# An antibody Fv against a gene transfer agent family protein

A glutamate stood out among the leucine, alanine and phenylalanine side chains of a largely helical site. It belonged to the target, a gene transfer agent family protein from Alphaproteobacteria.

Target sequence: MTISTMQFFGDAERAFALPMQQLVELERKLGCGAGAILNRLVAHQYAIADLVETIRLGLIGGGTSPFEAEALVVAYAHDRPLAEILPVALAVLEARFFGTAAAQETPSDE

Starting Fv: VH: QVQLVQSGAEVKKPGASVKVSCKAFGYTFTSSRIHWVRQAPGQGLEWVGWIFPYSGITNYAQKFQGRVTMTRDTSISTAYMELSRLRSDDTAVYYCARRAPGLFYLRIWGQGTMVTVSS VL: DIQMTQSPSSVSASVGDRVTIACRASESVGSFLNWYQQRPGKAPQLLIYAASKLASGVPSRFSGSGSGTDFTLTINSLQPEDFATYYCQQSFGPHYTFGGGTKLEIK

Predicted starting complex, target first:
């Protein structure tokens, strides 16, 4: 089980993850605990920073340099419909909380 | 191995309530929203709402607001949908379906529960 | 809620035919559009996700296309098992709304 998830963002599939360092920084930036952030995203009751910072720190935790992560967020999140970026932010947090859903998605049951 | 198993068929009179259960197997129950979708005989699929079992928060279609209550019991990996003040046009098969983390579709569906409302 | 409109409501076709089903959203859903197949008496089964990606185990004769508000499901060379009802469903918003369905019947 991994906390990394591949999500299409902007123009490409990109790796996202919130290892401990990025998760702690996210909590510090947003001023609240990760559980509260998850619930706000799930309930579609987020603040702007909930989406943008989750994506930015997710890119960094997934291996994108901080400079590239900021450039990507400026290009593909800052002035885009918030509904476009919510699914990405939600998937990033869910991967941290519950692991990668792809391993649990495949029903071979007949 | 991942599956959702629903409670059996129900026959109710108008004005009553019905509570349908959906038991999850083969995955971490708290990780996935459970969606409820109904289908009247010969009709299309109608989304009712979802519950997020981790925290218990819910979201309902406007049509059902005030009449539907979704709950869960994490100790037995079971989600519930209760519909009150039943009418004949609530006669339908009620499905539960899993929305897995990070995915944006409903892959795993319960077998459906027929609820018949007749006088 | 985002309204999903499917057309046609029914299609009569023969084995081997090519069938196209349309789905329109009342507002942009990006690529968050799924297609389900439902056989009589059975729960729906995921066919296409993210507008164009085939779910695991789905034959390549099925394809999806579109983005934003206009989407198409295409079935090439119909097989006997393809006679079912097909639904589009958006997963863009918090409410997962479905199209009205398209019943595909044998001619």
């Amino acid at each position: 089980m991994t906390i990394s998830t591949m999500q299409f963002f902007g123009d490409a599939e990109r790796a996202f993850a919130l290892p401990m360092q990025q998760l702690v920084e996210l909590e510090r930036k947003l001023g609240c605990g990760a559980g509260a952030i998850l619930n706000r995203l799930v309930a579609h009751q987020y603040a702007i920073a909930d989406l943008v910072e989750t994506i930015r720190l997710g890119l960094i935790g997934g291996g994108t340099s901080p400079f590239e992560a900021e450039a990507l967020v400026v290009a593909y999140a800052h002035d885009r419909p918030l509904a476009e970026i919510l699914p990405v932010a939600l998937a990033v947090l869910e991967a941290r909380f519950f692991g990668t859903a792809a391993a649990q998605e495949t029903p071979s049951d007949e | 191995q991942v599956q959702l198993v629903q409670s059996g068929a129900e026959v109710k009179k108008p004005g009553a309530s019905v509570k349908v259960s959906c038991k999850a197997f083969g995955y971490t129950f708290t990780s996935s929203r459970i969606h409820w979708v109904r289908q009247a005989p010969g009709q299309g699929l109608e989304w009712v709402g979802w519950i997020f079992p981790y925290s218990g928060i819910t979201n309902y279609a406007q049509k059902f607001q005030g009449r539907v209550t979704m709950t869960r019991d994490t100790s037995i990996s079971t989600a519930y949908m209760e519909l009150s003040r039943l009418r004949s046009d609530d006669t339908a098969v009620y499905y539960c379906a899993r929305r897995a983390p990070g995915l944006f579709y409903l892959r795993i569906w319960g077998q459906g529960t027929m609820v018949t409302v007749s006088s | 809620d985002i309204q999903m409109t499917q057309s046609p409501s029914s299609v009569s076709a023969s084995v081997g035919d090519r069938v196209t089903i349309a789905c329109r959203a009342s507002e942009s859903v990006g690529s968050f559009l799924n297609w389900y197949q439902q056989r009589p008496g059975k729960a729906p089964q995921l066919l296409i996700y993210a507008a164009s990606k085939l779910a695991s185990g789905v034959p390549s004769r099925f394809s999806g296309s579109g983005s934003g508000t206009d989407f198409t499901l295409t079935i090439n060379s119909l097989q006997p098992e393809d006679f079912a009802t097909y639904y589009c469903q958006q997963s863009f918003g918090p409410h997962y709304t479905f199209g009205g369905g398209t019943k595909l019947e044998i001619k």

All structures and effects described here came from computation, and none was measured experimentally. Binder residues carry H: for the heavy chain or L: for the light chain, and target residues have no prefix. Numbering is sequential along each chain and follows no antibody scheme.

In the starting model, that glutamate, Glu94, formed a salt bridge with H:Arg99 and a hydrogen bond with the backbone of H:Gly102. Aromatic residues of CDR-H2 covered Leu38, Val42, Phe97 and Phe98, while the light chain met His44, Ala83, Glu84 and Pro87. Each variant was compared with the reference, the best design up to that point.

## 1. H:Ser55 to His, L:Phe32 to Asp, L:Phe92 to Val, L:Gly93 to Asn

These four replacements ranked far worse than the starting design. H:Ser55 had hydrogen-bonded to Asn39, L:Phe32 had rested on Pro87, L:Phe92 had covered Ala83 and Glu84, and L:Gly93 had grazed His44. The variant could not be placed reliably, so lost aromatic packing was only one possible cause.

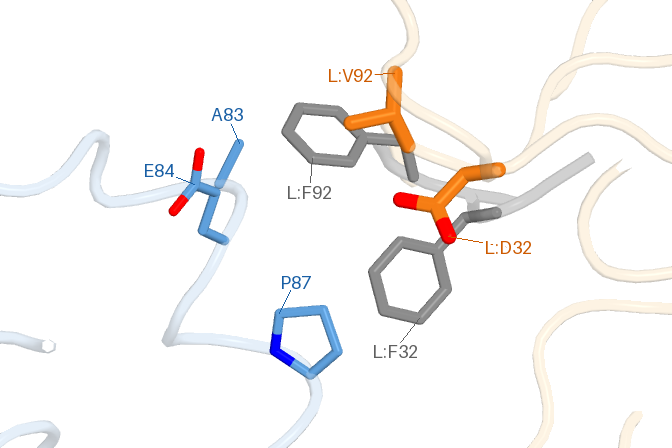
L:Phe92 to Val and L:Phe32 to Asp, with old side chains in gray, new ones in orange, and target Ala83, Glu84 and Pro87 in blue. Throughout, dashed lines are the polar contacts of just the one model drawn; the description keeps to bonds found in a majority of the models.

## 2. H:Thr28 to Ile, L:Phe92 to Leu

This pair was predicted to improve binding and became the reference. In CDR-L3, the smaller L:Leu92 kept the contact with Ala83 and released Glu84. Position H:28 in CDR-H1 had no stable contact before or after. The contacts did not explain the gain or show which replacement supplied it.

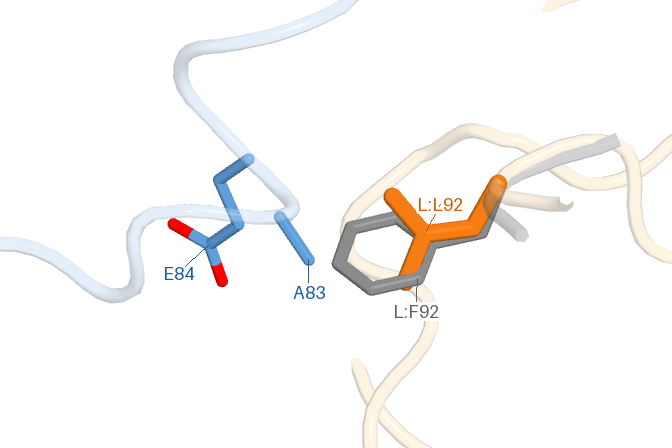
L:Phe92 to Leu beside Ala83 and Glu84.

## 3. L:Phe32 to Tyr

Tyrosine at L:32 outperformed the reference in silico and was kept. Both rings lay against Pro87 from CDR-L1, a commonly favorable pairing. The hydroxyl may have suited a partly exposed position, although no new hydrogen bond appeared.

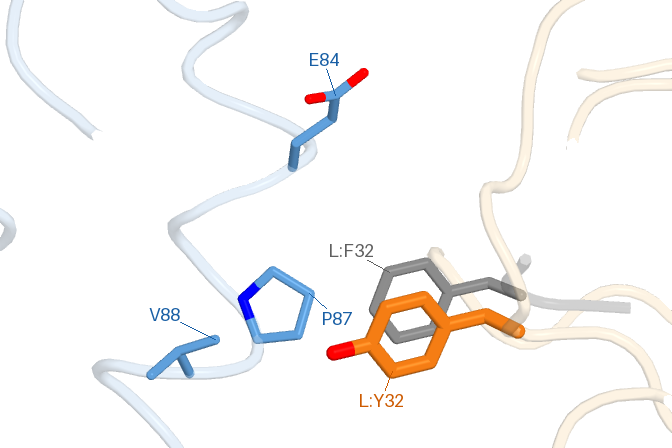
L:Phe32 to Tyr near Glu84, Pro87 and Val88.

## 4. H:Phe52 to Tyr

With tyrosine at H:52, the Fv was predicted to bind much more weakly. This CDR-H2 ring still contacted Leu38, Val42 and Phe98, but H:Pro101 lost its contact with Glu94. Burying a hydroxyl among nonpolar side chains was probably costly and may have disturbed the fit of CDR-H3.

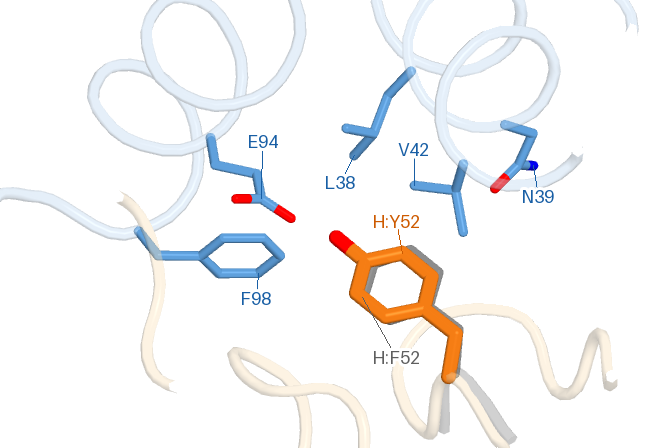
H:Phe52 to Tyr among Leu38, Asn39, Val42, Glu94 and Phe98.

## 5. H:Ala100 to Gly

Glycine at H:100 ranked far worse. The alanine had only brushed Ala101, and glycine made no lasting contact. The binder shifted, bringing L:Tyr32 against Glu84 with a hydrogen bond to its backbone, while H:Pro101 left Phe98. The methyl group may have mattered mainly for holding CDR-H3 in shape.

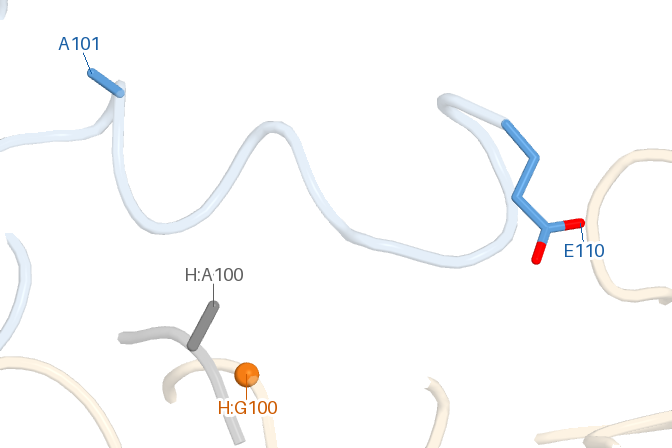
H:Ala100 to Gly with Ala101 and Glu110.

## 6. H:Gly102 to Arg, H:Phe104 to Trp

Together, these CDR-H3 replacements were predicted to impair binding severely. H:Arg102 touched Ala91 and Thr100 but lacked glycine's backbone hydrogen bond to Glu94. H:Trp104 retained Pro87 and exchanged Ala91 for Leu90. The Fv moved, and H:Pro101 lost Glu94 and Phe98, suggesting that the added bulk displaced the loop.

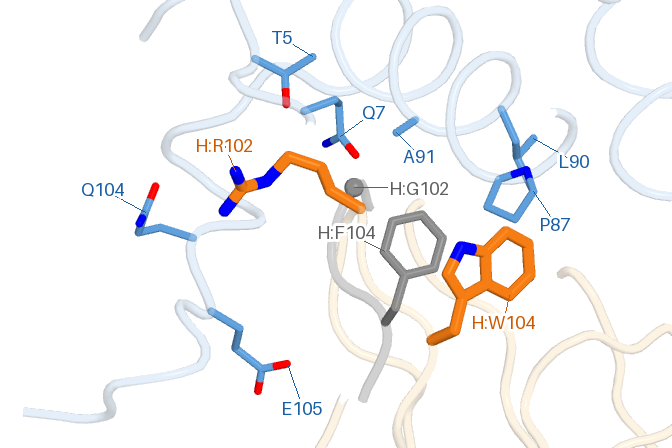
H:Gly102 to Arg and H:Phe104 to Trp, with target residues including Pro87, Leu90 and Ala91.

## 7. H:Arg99 to Leu, H:Arg107 to Tyr

Replacing both CDR-H3 arginines underperformed in silico. H:Leu99 lost the salt bridge to Glu94, and position H:107 traded a marginal contact with Pro107 for one with Glu105. In the altered pose, H:Val2 and H:Tyr27 reached Glu105, but H:Pro101 left Glu94 and Phe98, and H:Gly102 lost its hydrogen bond. Disengagement from Glu94 plausibly outweighed the new packing.

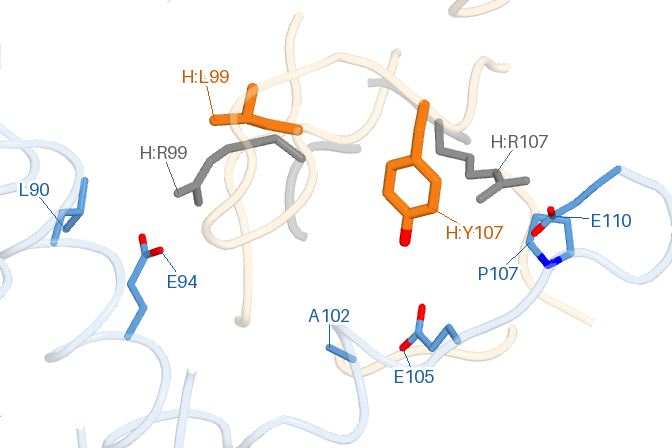
H:Arg107 to Tyr and H:Arg99 to Leu, with target residues including Glu94, Glu105 and Pro107.

## 8. H:Ser31 to Thr

The H:Thr31 variant was predicted to bind more tightly and became the reference. This CDR-H1 residue kept Phe98 and also reached Ala102. Nearby, H:Arg98 hydrogen-bonded to the Ala102 backbone, H:Pro101 met Ala102, and H:Ala100 met Ala103. The extra methyl may have helped this alanine-rich stretch settle against the heavy chain.

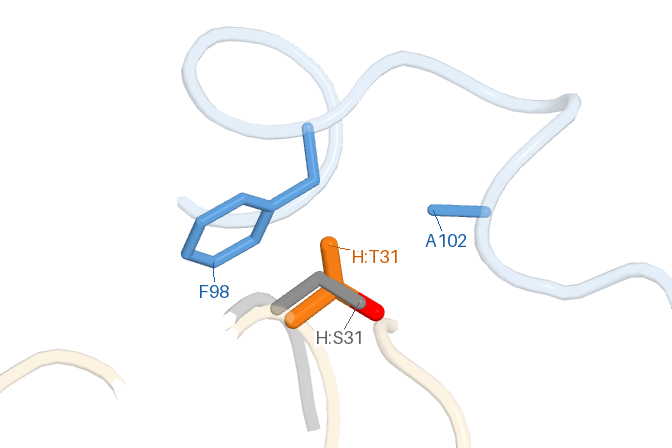
H:Ser31 to Thr beside Phe98 and Ala102.

## 9. H:Tyr54 to Phe

Phenylalanine at H:54 ranked about level with the reference and was not adopted. Either ring covered Leu38, Phe97 and Phe98, so the hydroxyl appeared dispensable at this CDR-H2 position.

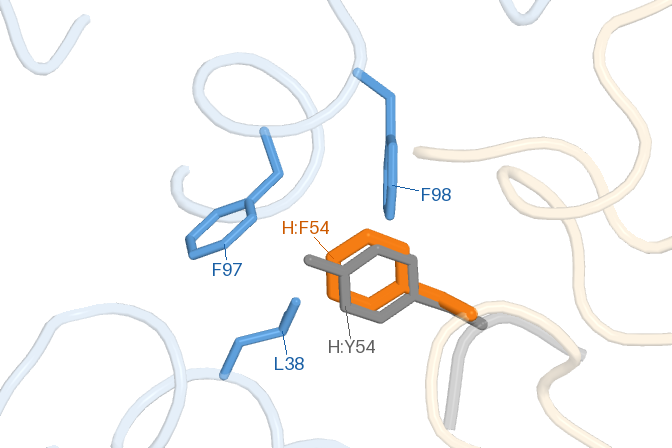
H:Tyr54 to Phe against Leu38, Phe97 and Phe98.

## 10. H:Ile57 to Asn, H:Pro101 to Gly, H:Phe104 to Leu, L:Tyr32 to Leu

This combination underperformed by a wide margin in silico. In the reference, H:Ile57 contacted Asn39, Val42 and Ala43, and H:Pro101 contacted Glu94, Phe98 and Ala102. H:Phe104 lay on Ala91 and shared Pro87 with L:Tyr32. No trustworthy pose emerged for the variant. Reduced nonpolar surface and a looser CDR-H3 could both have contributed.

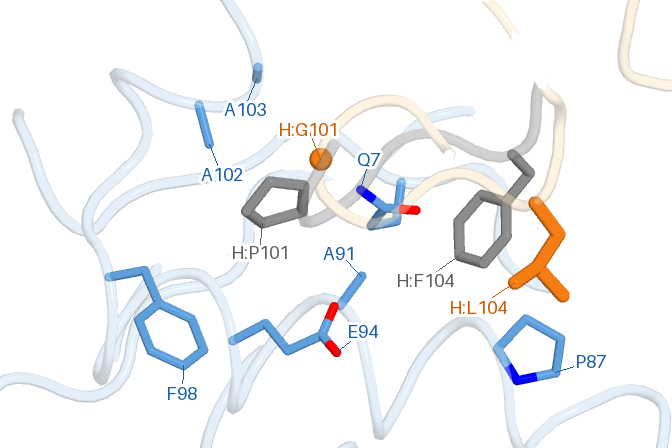
H:Pro101 to Gly and H:Phe104 to Leu, with target residues including Pro87, Ala91, Glu94 and Phe98.

## 11. L:Leu92 to Tyr, L:Pro94 to Leu

These CDR-L3 replacements were predicted to impair binding greatly. Leucine at L:92 had by now reached both Ala83 and Pro87, whereas tyrosine touched only Ala83. L:Leu94 kept His44 and added Ala43. Lost Pro87 packing or the loss of proline's rigidity might have been responsible, but the two were not separated.

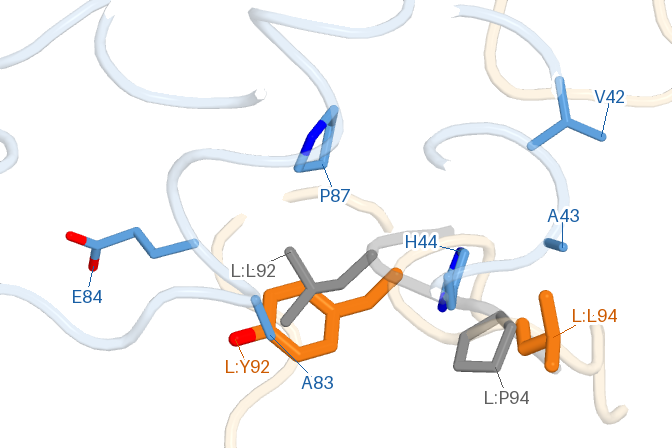
L:Leu92 to Tyr and L:Pro94 to Leu, with target residues including Ala43, His44, Ala83 and Pro87.

## 12. H:Thr31 to Ser, H:Arg33 to Trp, H:Leu103 to Asp, L:Gly30 to Leu

This set ranked better, and all four replacements were carried forward, including the return to H:Ser31. Arginine at H:33 in CDR-H1 had lacked a stable partner, whereas tryptophan lay against Val42 and Leu90 and hydrogen-bonded to Glu94. An indole suits such a spot because it offers a broad nonpolar face and an NH donor. L:Leu30 reached Glu84, which glycine had not. H:Ser31 kept Phe98 and traded Ala102 for a hydrogen bond to Gln104, while H:103 stayed peripheral.

The pose also changed. H:Gly26 formed a backbone hydrogen bond with Thr106, H:Tyr27 met Glu105, and H:Ile28 met Gln104. H:Arg98 gave up its bonds to the Ala102 and Gln104 backbones, and H:Ala100 left Ala103. No single replacement could be credited with the gain.

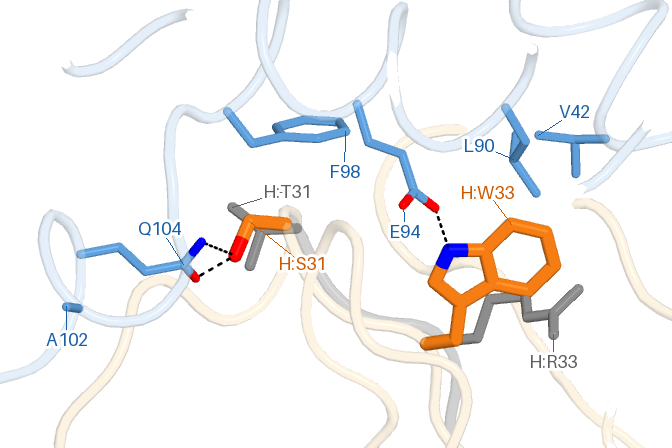
H:Thr31 to Ser and H:Arg33 to Trp with Val42, Leu90, Glu94, Phe98, Ala102 and Gln104.

## 13. H:Ile28 to Thr

Restoring threonine at H:28 left predicted binding essentially unchanged, and the reference stood. Threonine kept the packing against Gln104 and added hydrogen bonds to it, including one between backbones. H:Ala100 gained Ala101, while H:Pro101 lost Gln104. The new bonds may merely have replaced bonds to water.

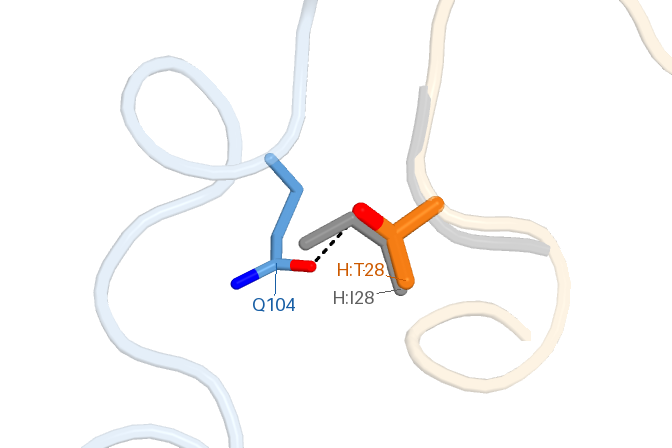
H:Ile28 to Thr beside Gln104.

## 14. H:Ile28 to Thr, L:Ser31 to Arg

This pair ranked about the same as the reference and was not kept. H:Thr28 again hydrogen-bonded to Gln104, with the same changes at H:Ala100 and H:Pro101. In CDR-L1, L:Arg31 reached Phe8 where serine had made no steady contact, without evident benefit.

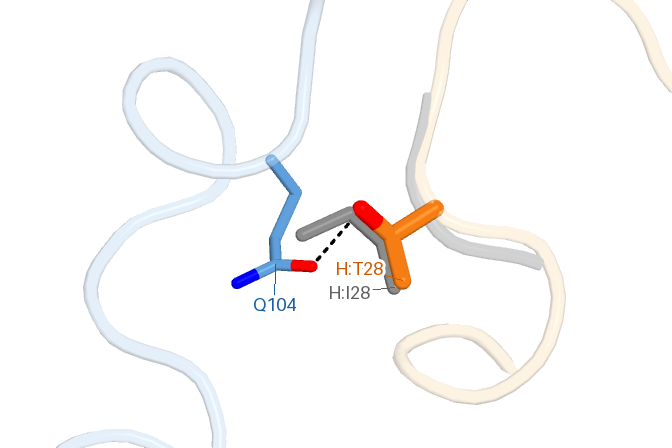
H:Ile28 to Thr, from the paired variant, with Gln104.

## 15. H:Gly26 to Tyr, H:Arg99 to Gly, H:Ala100 to Ile, L:Pro94 to His

With these four replacements, the Fv was predicted to bind far more weakly. The original residues had supplied, respectively, the backbone bond to Thr106, the Glu94 salt bridge, a light touch on Ala101 and packing against His44. Glycine could not preserve that salt bridge, but the modelled pose was too uncertain to establish a cause.

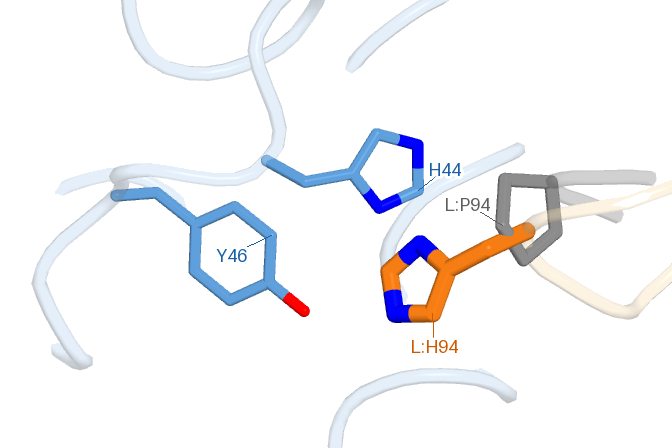
L:Pro94 to His near His44 and Tyr46, with the variant overlaid on the reference pose.

## 16. H:Ile28 to Thr, H:Arg99 to Phe

This double replacement ranked far worse. H:Ile28 had contacted Gln104 and H:Arg99 had paired with Glu94, but the variant gave no dependable pose. Because H:Thr28 alone had been neutral, the drop pointed to H:Phe99, whose uncharged ring could not complement the glutamate.

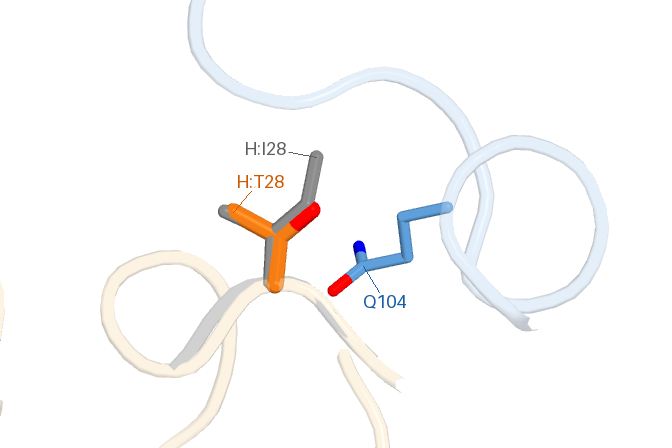
H:Ile28 to Thr near Gln104, with the variant superimposed on the reference pose.

## The resulting design

Variant 12 was the best overall. It ranked far better than the start, and its interface was predicted with confidence.

Final Fv: VH: QVQLVQSGAEVKKPGASVKVSCKAFGYIFTSSWIHWVRQAPGQGLEWVGWIFPYSGITNYAQKFQGRVTMTRDTSISTAYMELSRLRSDDTAVYYCARRAPGDFYLRIWGQGTMVTVSS VL: DIQMTQSPSSVSASVGDRVTIACRASESVLSYLNWYQQRPGKAPQLLIYAASKLASGVPSRFSGSGSGTDFTLTINSLQPEDFATYYCQQSLGPHYTFGGGTKLEIK

It differed from the start by H:Ile28, H:Trp33, H:Asp103, L:Leu30, L:Tyr32 and L:Leu92. Its model also showed salt bridges from H:Arg98 and H:Arg107 to Glu105, and from L:Lys53 to Glu13.

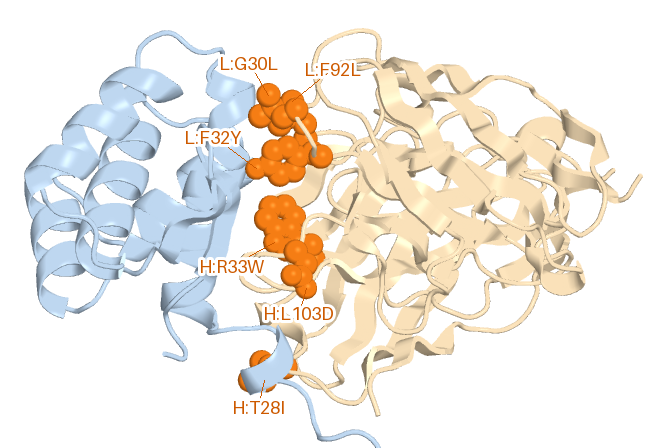
The final complex, with the target in pale blue, the binder in pale orange, and side chains differing from the start as orange spheres.

## What the predictions favored

At Glu94, the predictions favored a positive charge from H:Arg99 and a backbone hydrogen bond from H:Gly102, with H:Ala100 and H:Pro101 between them. H:Trp33 joined this cluster, though it was tested only in combination.

The patch of Leu38, Val42, Phe97 and Phe98 suited aromatic rings: phenylalanine at H:52, and either tyrosine or phenylalanine at H:54. Around Pro87, the preferred set was H:Phe104, L:Tyr32 and the aliphatic L:Leu92.

Extra hydrogen bonds to Gln104 brought no predicted gain. The predictions argued against a hydroxyl at H:52, glycine at H:100 and removal of the charge at H:99. On the weaker evidence of combined replacements, they also disfavored enlarging H:102 and H:104, removing the ring at L:32, and replacing L:Pro94.